Substitutions in a minibinder for an ATP synthase delta/epsilon domain

The target is an ATP synthase F1 complex delta/epsilon subunit N-terminal domain-containing protein from unclassified Candidatus Omnitrophota.

Target sequence: MAEYRPTFKIAIMTPEALLYQNEVESVFITGDLGEYELMPYHYPVLGILAQGNIIINWREVVPVKFGILKFFANDCIILVEELERIRAKKEKKEVDIVIDEDSKV

Starting binder: MSVVTESPTEEEKEYVEFLQEDLMESIQESPPIRALLEAAKSGGGPPRVQELARRLARLVQKMERVLERYREA

The two are predicted to dock like this:
């Protein structure tokens, strides 16, 4: 039965944006003190992510330079530093739009 | 912040704000994390602990500033 394949929620975000959201069976984490795998019903975690990869369901890879993770009650929230590729794209966009914010004054 | 009409829904933005609030509360209630953030302010500890502490503080501060904008908008 599908309801007996337990999952937990995961959201990966930067301070500015949501990068990933899903219900997943496993997430592999490179923490500052070591590597570990989160699965449904894992005990609570609040930990720092080192440079490495978040591996979701042993399929999807989200590279991370630094971050912080909370797991509680089958709900996983990860805050990561912006990647240079995403940051550069956002900076270019925000520079183009900054005029609109100034004109609102 | 104004209502976004052309991109992710207001529900998505509210969800992100909720996640950030939830994470922020956990950070503030965690003695190990608070100790690390306090080390960033005081400059105590080994150099690698200091680097970790400063990087964490910067990341958390960025999130706090975004949350402040949401509440003011």
């Amino acid at each position: 039965m599908a309801e007996y394949r337990p999952t937990f929620k995961i959201a990966i975000m930067t301070p500015e944006a949501l990068l990933y959201q899903n219900e997943v069976e496993s997430v592999f984490i490179t923490g500052d003190l070591g590597e570990y795998e989160l699965m449904p019903y894992h005990y609570p975690v609040l930990g720092i992510l080192a440079q490495g990869n978040i591996i979701i369901n042993w399929r999807e890879v989200v590279p991370v330079k630094f971050g912080i993770l909370k797991f509680f009650a089958n709900d996983c929230i990860i805050l990561v530093e912006e990647l240079e590729r995403i940051r550069a794209k956002k900076e270019k966009k925000e520079v183009d739009i900054v005029i609109d914010e100034d004109s609102k004054v | 912040m104004s209502v976004v009409t052309e991109s992710p829904t207001e529900e998505e933005k509210e969800y992100v704000e909720f996640l950030q609030e939830d994470l922020m509360e956990s950070i503030q209630e965690s003695p190990p994390i608070r100790a690390l953030l306090e080390a960033a302010k005081s400059g105590g500890g080994p150099p690698r602990v200091q680097e970790l502490a400063r990087r964490l503080a910067r990341l958390v501060q960025k999130m706090e500033r975004v949350l402040e904008r949401y509440r003011e908008a």

All structures and outcomes here are computed predictions, not measurements, and real binding may differ.

Step 1. Problem: Binder Glu12 touches target Leu18, Ser26 hydrogen-bonds to target Lys70, and Arg55 meets target Phe66 and Glu81. What follows from Glu12 to Phe, Ser26 to Lys and Arg55 to Met? Solution: The variant ranks far worse than the starting design. Lys26 loses the hydrogen bond and Met55 the salt bridge to Glu81, possibly explaining the drop.

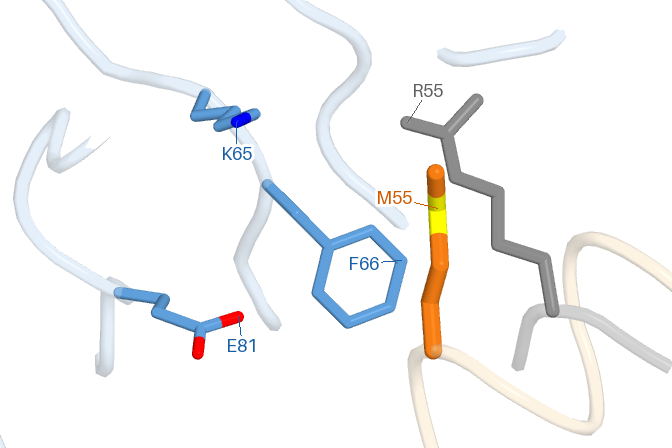
Arg55 to Met beside target Phe66 and Glu81, with the old side chain gray, the new one orange and target residues blue. Here and below, any dashes link polar atoms that lie close in one sampled model; the text follows the consensus of the predictions, so the two can differ.

Step 2. Problem: Binder Val16 touches target Leu18, Leu59 nestles among target Pro15, Phe66 and Leu79, and Arg69 pairs with target Glu16. How do Val16 to Ile, Leu59 to Glu and Arg69 to Leu fare? Solution: The predicted effect is strongly negative. The binder shifts, and Ile16 and Leu69 lack steady contacts. Glu59 brings charge to a greasy patch and is probably repelled by target Glu81.

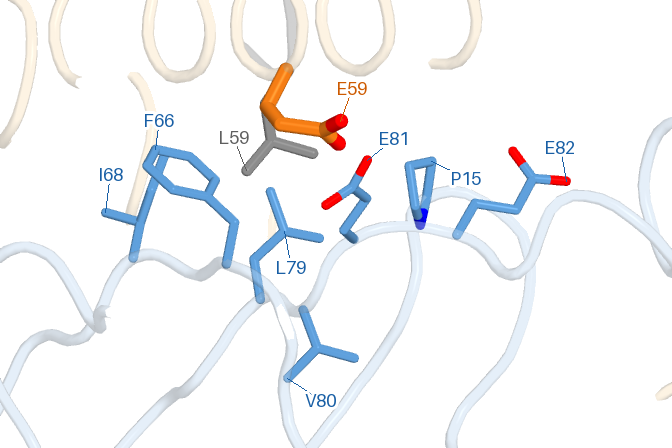
Leu59 to Glu near target Pro15, Phe66 and Glu81.

Step 3. Problem: Binder Asp22 forms a salt bridge with target Lys70, Leu23 touches target Leu79, and Arg69 pairs with target Glu16. What about Asp22 to Gly, Leu23 to Val and Arg69 to Asn? Solution: The variant is inferior by the score. Both salt bridges disappear, though Gly22's backbone bonds to Lys70, and Val23 meets target Lys70 and Ile77 instead. Glycine may also loosen the helix.

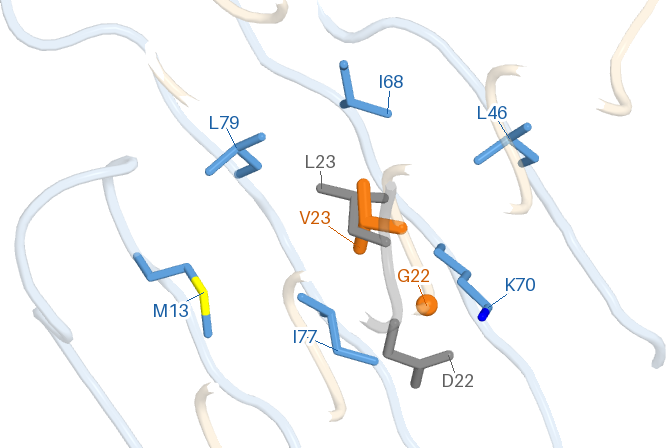
Leu23 to Val and Asp22 to Gly near target Lys70, Ile77 and Leu79.

Step 4. Problem: Binder Asp22 and Arg55 pair with target Lys70 and Glu81, while Leu59 and Lys62 touch target Pro15. What happens with Asp22 to Glu, Arg55 to Lys, Leu59 to Lys and Lys62 to Asn? Solution: The design ranks far worse, and the model cannot place it reliably. Charge at the hydrophobic position 59 is again a suspect.

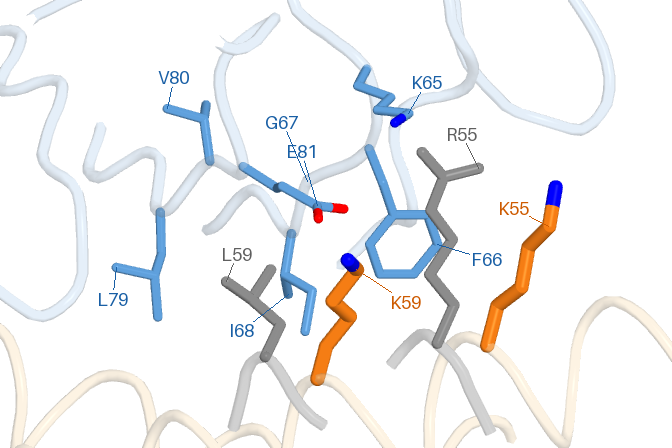
Leu59 to Lys and Arg55 to Lys near target Phe66, Leu79 and Glu81.

Step 5. Problem: Binder Tyr15 touches target Gln21, Leu19 target Met13 and Ile77, and Leu23 target Leu79. What comes of Tyr15 to His, Leu19 to Tyr and Leu23 to Asp? Solution: The predicted effect is heavily negative, with no dependable binding arrangement. Tyrosine may be too bulky, and aspartate too polar, for this nonpolar surface.

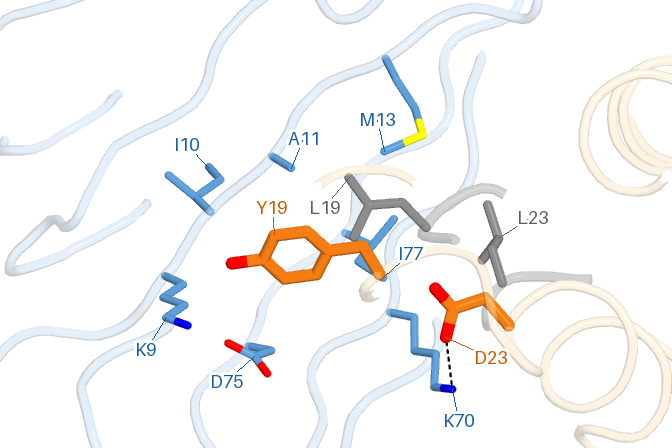
Leu19 to Tyr and Leu23 to Asp near target Met13, Lys70 and Ile77.

Step 6. Problem: Binder Leu19 touches target Met13 and Ile77, Pro32 has no steady partner, and Leu59 covers target Pro15, Phe66 and Leu79. How do Leu19 to Val, Pro32 to Arg and Leu59 to Met compare? Solution: The modelled interaction gets stronger, making this the running best. Val19 and Met59 keep those contacts. Arg32 adds a salt bridge to target Asp32 and lies against target Leu33, a plausible source of the gain.

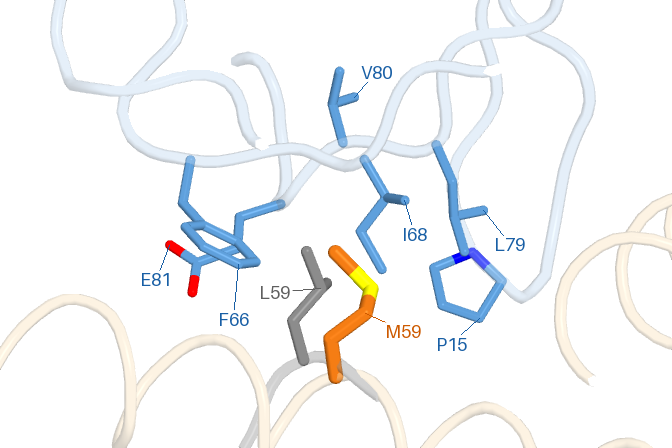
Leu59 to Met near target Pro15, Phe66 and Leu79, with the old binder laid onto the new pose.

Step 7. Problem: Binder Ser2 has no steady contact, Ser30 grazes target Leu46, and Val66 rests on target Pro15. What do Ser2 to Ala, Ser30 to Ile and Val66 to Leu bring? Solution: The variant ranks far worse than the running best. The binder docks differently, with Ile30 on target Phe66, Gly67 and Ile68, and Leu66 on target Met13. The larger side chains may not suit the earlier arrangement.

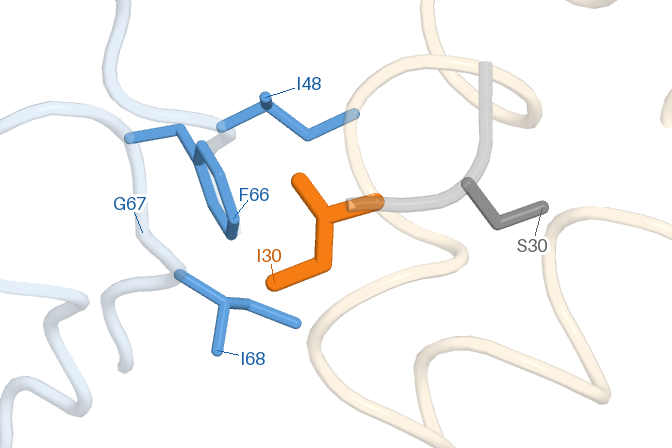
Ser30 to Ile near target Phe66, Gly67 and Ile68, with the old binder laid onto the new pose.

Step 8. Problem: Binder Leu23 touches target Ile68, Lys70 and Leu79, Leu36 brushes target Asp32 and Ile48, Arg48 bonds to target Asp32's backbone, and Leu52 meets target Phe66. What about Leu23 to Phe, Leu36 to Phe, Arg48 to Trp and Leu52 to Thr? Solution: The modelled interaction gets much weaker. Phe23 spreads more widely, and Phe36 and Thr52 meet Ile48, but Trp48 loses the hydrogen bond. That loss, or crowding by the rings, may outweigh the added contacts.

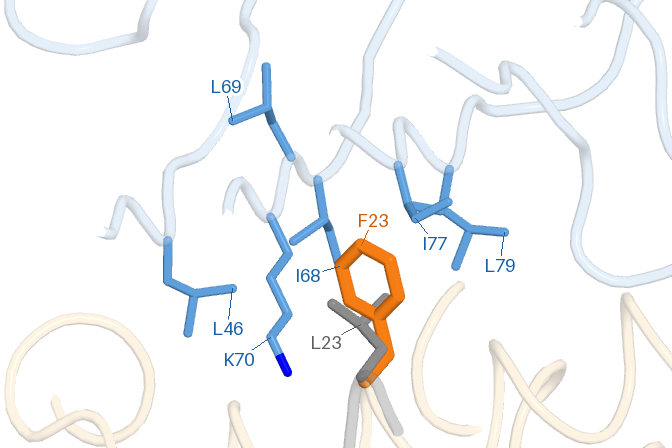
Leu23 to Phe among target Leu46, Ile68, Lys70 and Leu79.

Step 9. Problem: Binder Met1 has no steady partner, Arg55 pairs with target Glu81, and Met59 covers target Pro15, Phe66 and Leu79. How do Met1 to Asp, Arg55 to His and Met59 to Leu fare? Solution: The ranking hardly changes, and the running best stays. His55 hydrogen-bonds to Glu81 and Leu59 covers much the same patch, so both apparently fill the old roles.

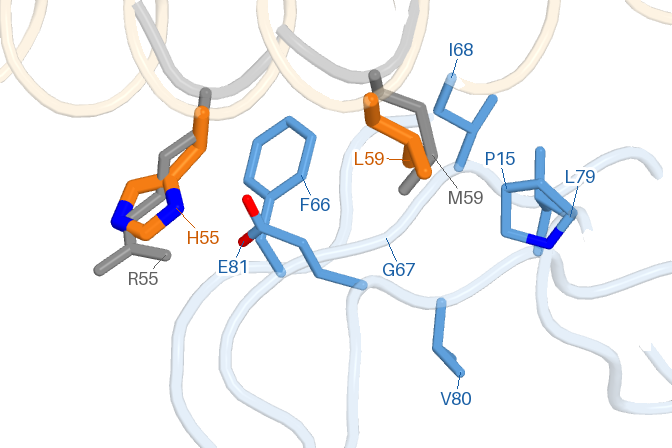
Met59 to Leu and Arg55 to His near target Pro15, Phe66 and Glu81.

Step 10. Problem: Binder Tyr15 skims target Met13 and Leu18, Ile27 skims target Leu46 and Ile68, Arg32 pairs with target Asp32, and Val66 touches target Pro15. What follows from Tyr15 to Asp, Ile27 to Leu, Arg32 to Ile and Val66 to Asn? Solution: The design is far inferior by the score. The binder shifts. Leu27 sits more firmly and Asn66 bonds to Pro15's backbone, but Asp15 and Ile32 lose steady contact, probably costing more.

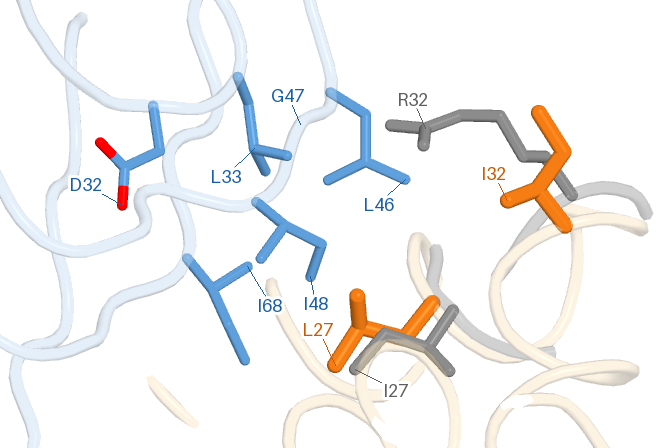
Arg32 to Ile and Ile27 to Leu near target Asp32, Leu46 and Ile68.

Step 11. Problem: Binder Val3 lacks steady contacts, Gln20 bonds to target Pro15's backbone and touches target Leu79, and Arg32 and Arg55 pair with target Asp32 and Glu81. What happens with Val3 to Glu, Gln20 to Glu, Arg32 to Val and Arg55 to Tyr? Solution: The predicted effect is sharply negative. Glu20 only leans on Pro15, and although Tyr55 lies against target Phe66 and Glu81, both salt bridges vanish, a likely cause.

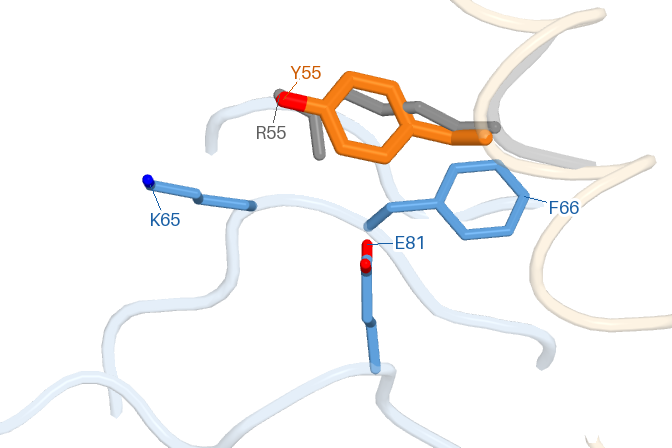
Arg55 to Tyr beside target Lys65, Phe66 and Glu81.

Step 12. Problem: Binder Lys13 has no steady partner, Gln20 and Lys62 contact target Pro15, and Leu52 touches target Phe66. What comes of Lys13 to Met, Gln20 to Leu, Leu52 to Ile and Lys62 to Arg? Solution: The variant ranks better and becomes the running best. Met13 reaches target Glu16, Leu20 rests on target Pro15 and Leu79 without the old hydrogen bond, and Ile52 makes only light contact. Arg62 pairs with Glu16 and bonds to target Glu81's backbone. Nonpolar packing and charge pairing may both contribute.

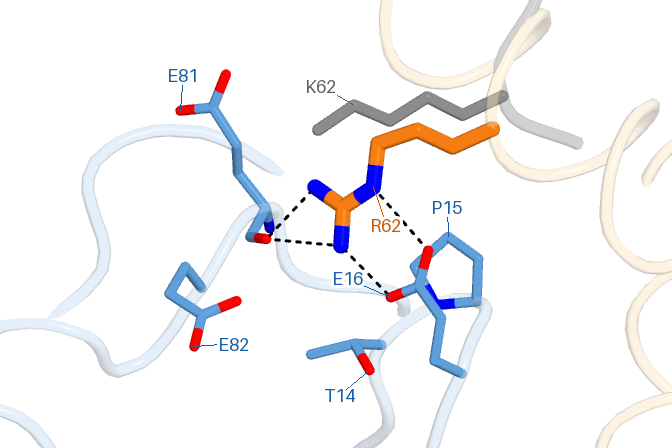
Lys62 to Arg near target Pro15, Glu16 and Glu81.

Step 13. Problem: Binder Val19 touches target Met13 and Ile77, Ser26 hydrogen-bonds to target Lys70, and Ile27 grazes target Leu46 and Ile68. What do Val19 to Ile, Ser26 to Arg and Ile27 to Leu bring? Solution: The predicted effect is roughly neutral, so none is kept. Ile19 retains the same partners, and Leu27's closer packing may offset the hydrogen bond that Arg26 gives up.

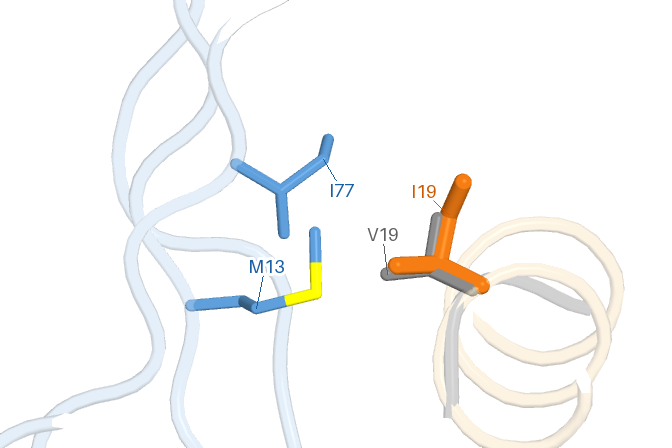
Val19 to Ile beside target Met13 and Ile77.

Step 14. Problem: Binder Met1 has no steady contact, Leu20 touches target Pro15 and Leu79, and Ile33 touches target Leu46 and Ile48. How do Met1 to Asp, Leu20 to Met and Ile33 to Met compare? Solution: The variant ranks level with the running best, which stands. Met20 also reaches target Met13, and Met33 target Gly47, but other binder contacts fade. Both sites seem to accept another nonpolar side chain.

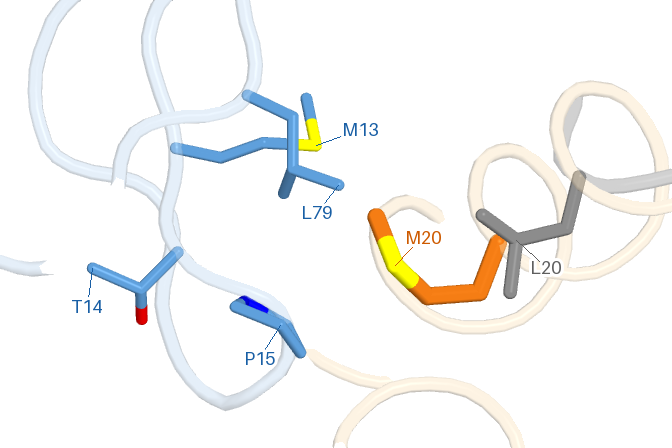
Leu20 to Met near target Met13, Pro15 and Leu79.

Step 15. Problem: Binder Val66 rests on target Pro15, while Arg69 and Ala73 now have no steady partners. What about Val66 to Ser, Arg69 to Glu and Ala73 to Gln? Solution: The design is superior by the score and becomes the running best. Ser66 stays against Pro15 and bonds to its backbone, while Glu69 and Gln73 make no steady contact. Asn66 made that bond too in step 10, so serine's small size or the accompanying substitutions may matter.

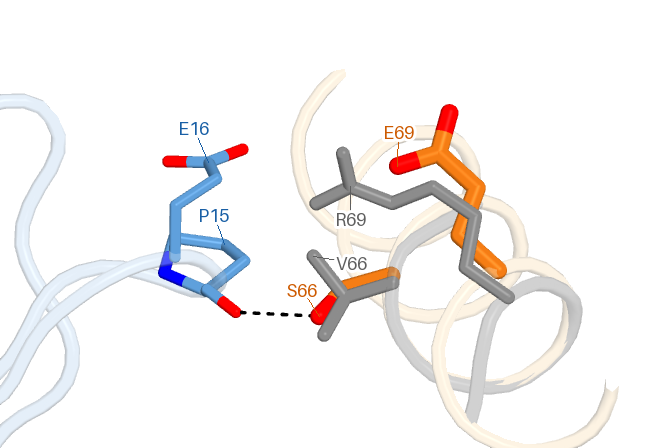
Val66 to Ser and Arg69 to Glu near target Pro15 and Glu16.

Step 16. Problem: Binder Tyr15 touches target Ala11, Met13 and Leu18, Glu17 brushes target Pro15, and Arg32 and Arg55 pair with target Asp32 and Glu81. What follows from Tyr15 to Phe, Glu17 to Lys, Arg32 to Trp and Arg55 to Tyr? Solution: The modelled interaction gets weaker. Phe15 keeps its partners, Lys17 has none, Trp32 meets target Ile48, and Tyr55 lies along target Lys65, Phe66 and Glu81. Aromatic packing apparently cannot replace the salt bridges.

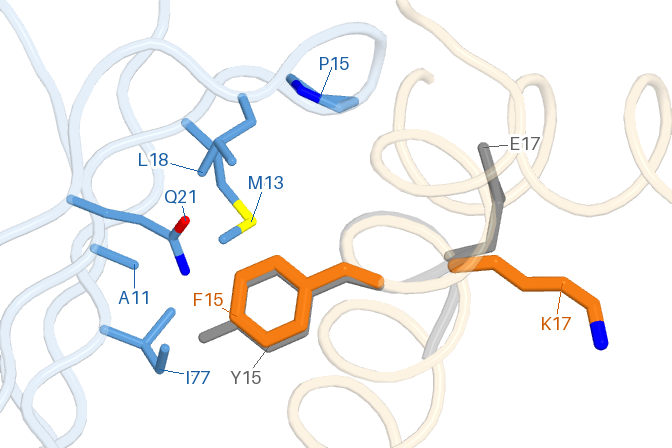
Tyr15 to Phe and Glu17 to Lys near target Ala11, Met13, Pro15 and Leu18.

The best design carries the substitutions from steps 6, 12 and 15, and ranks far better than the start, with a confidently predicted interface.

Final binder: MSVVTESPTEEEMEYVEFVLEDLMESIQESPRIRALLEAAKSGGGPPRVQEIARRLARMVQRMERSLEEYREQ

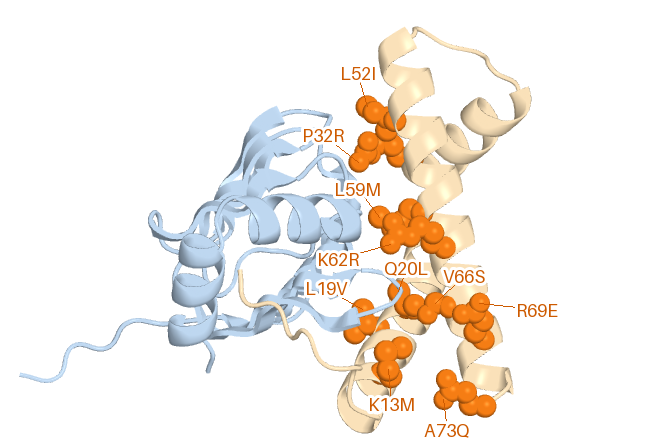
The whole final complex, with the target pale blue, the binder pale orange and side chains that differ from the start as orange spheres.

Every step combines substitutions, so individual preferences are inferences. The predictions favor medium-sized nonpolar side chains at binder positions 19, 20, 23, 33, 56, 59 and 63, covering target Met13, Pro15, Leu46, Ile48, Phe66, Ile68, Ile77 and Leu79. Binder Tyr15 and Val16 extend this packing to target Leu18.

Around that surface, they favor matched charges: binder Asp22 with target Lys70, and binder Arg32, Arg55 and Arg62 with target Asp32, Glu81 and Glu16 respectively. Histidine appears tolerable at binder position 55. Backbone hydrogen bonds from binder Arg48 to target Asp32 and binder Ser66 to target Pro15 complete the rim.

They disfavor designs with charge at binder positions 23 or 59, rings at 19 or 23, or hydrophobic replacements for Arg32, Arg48 or Arg55.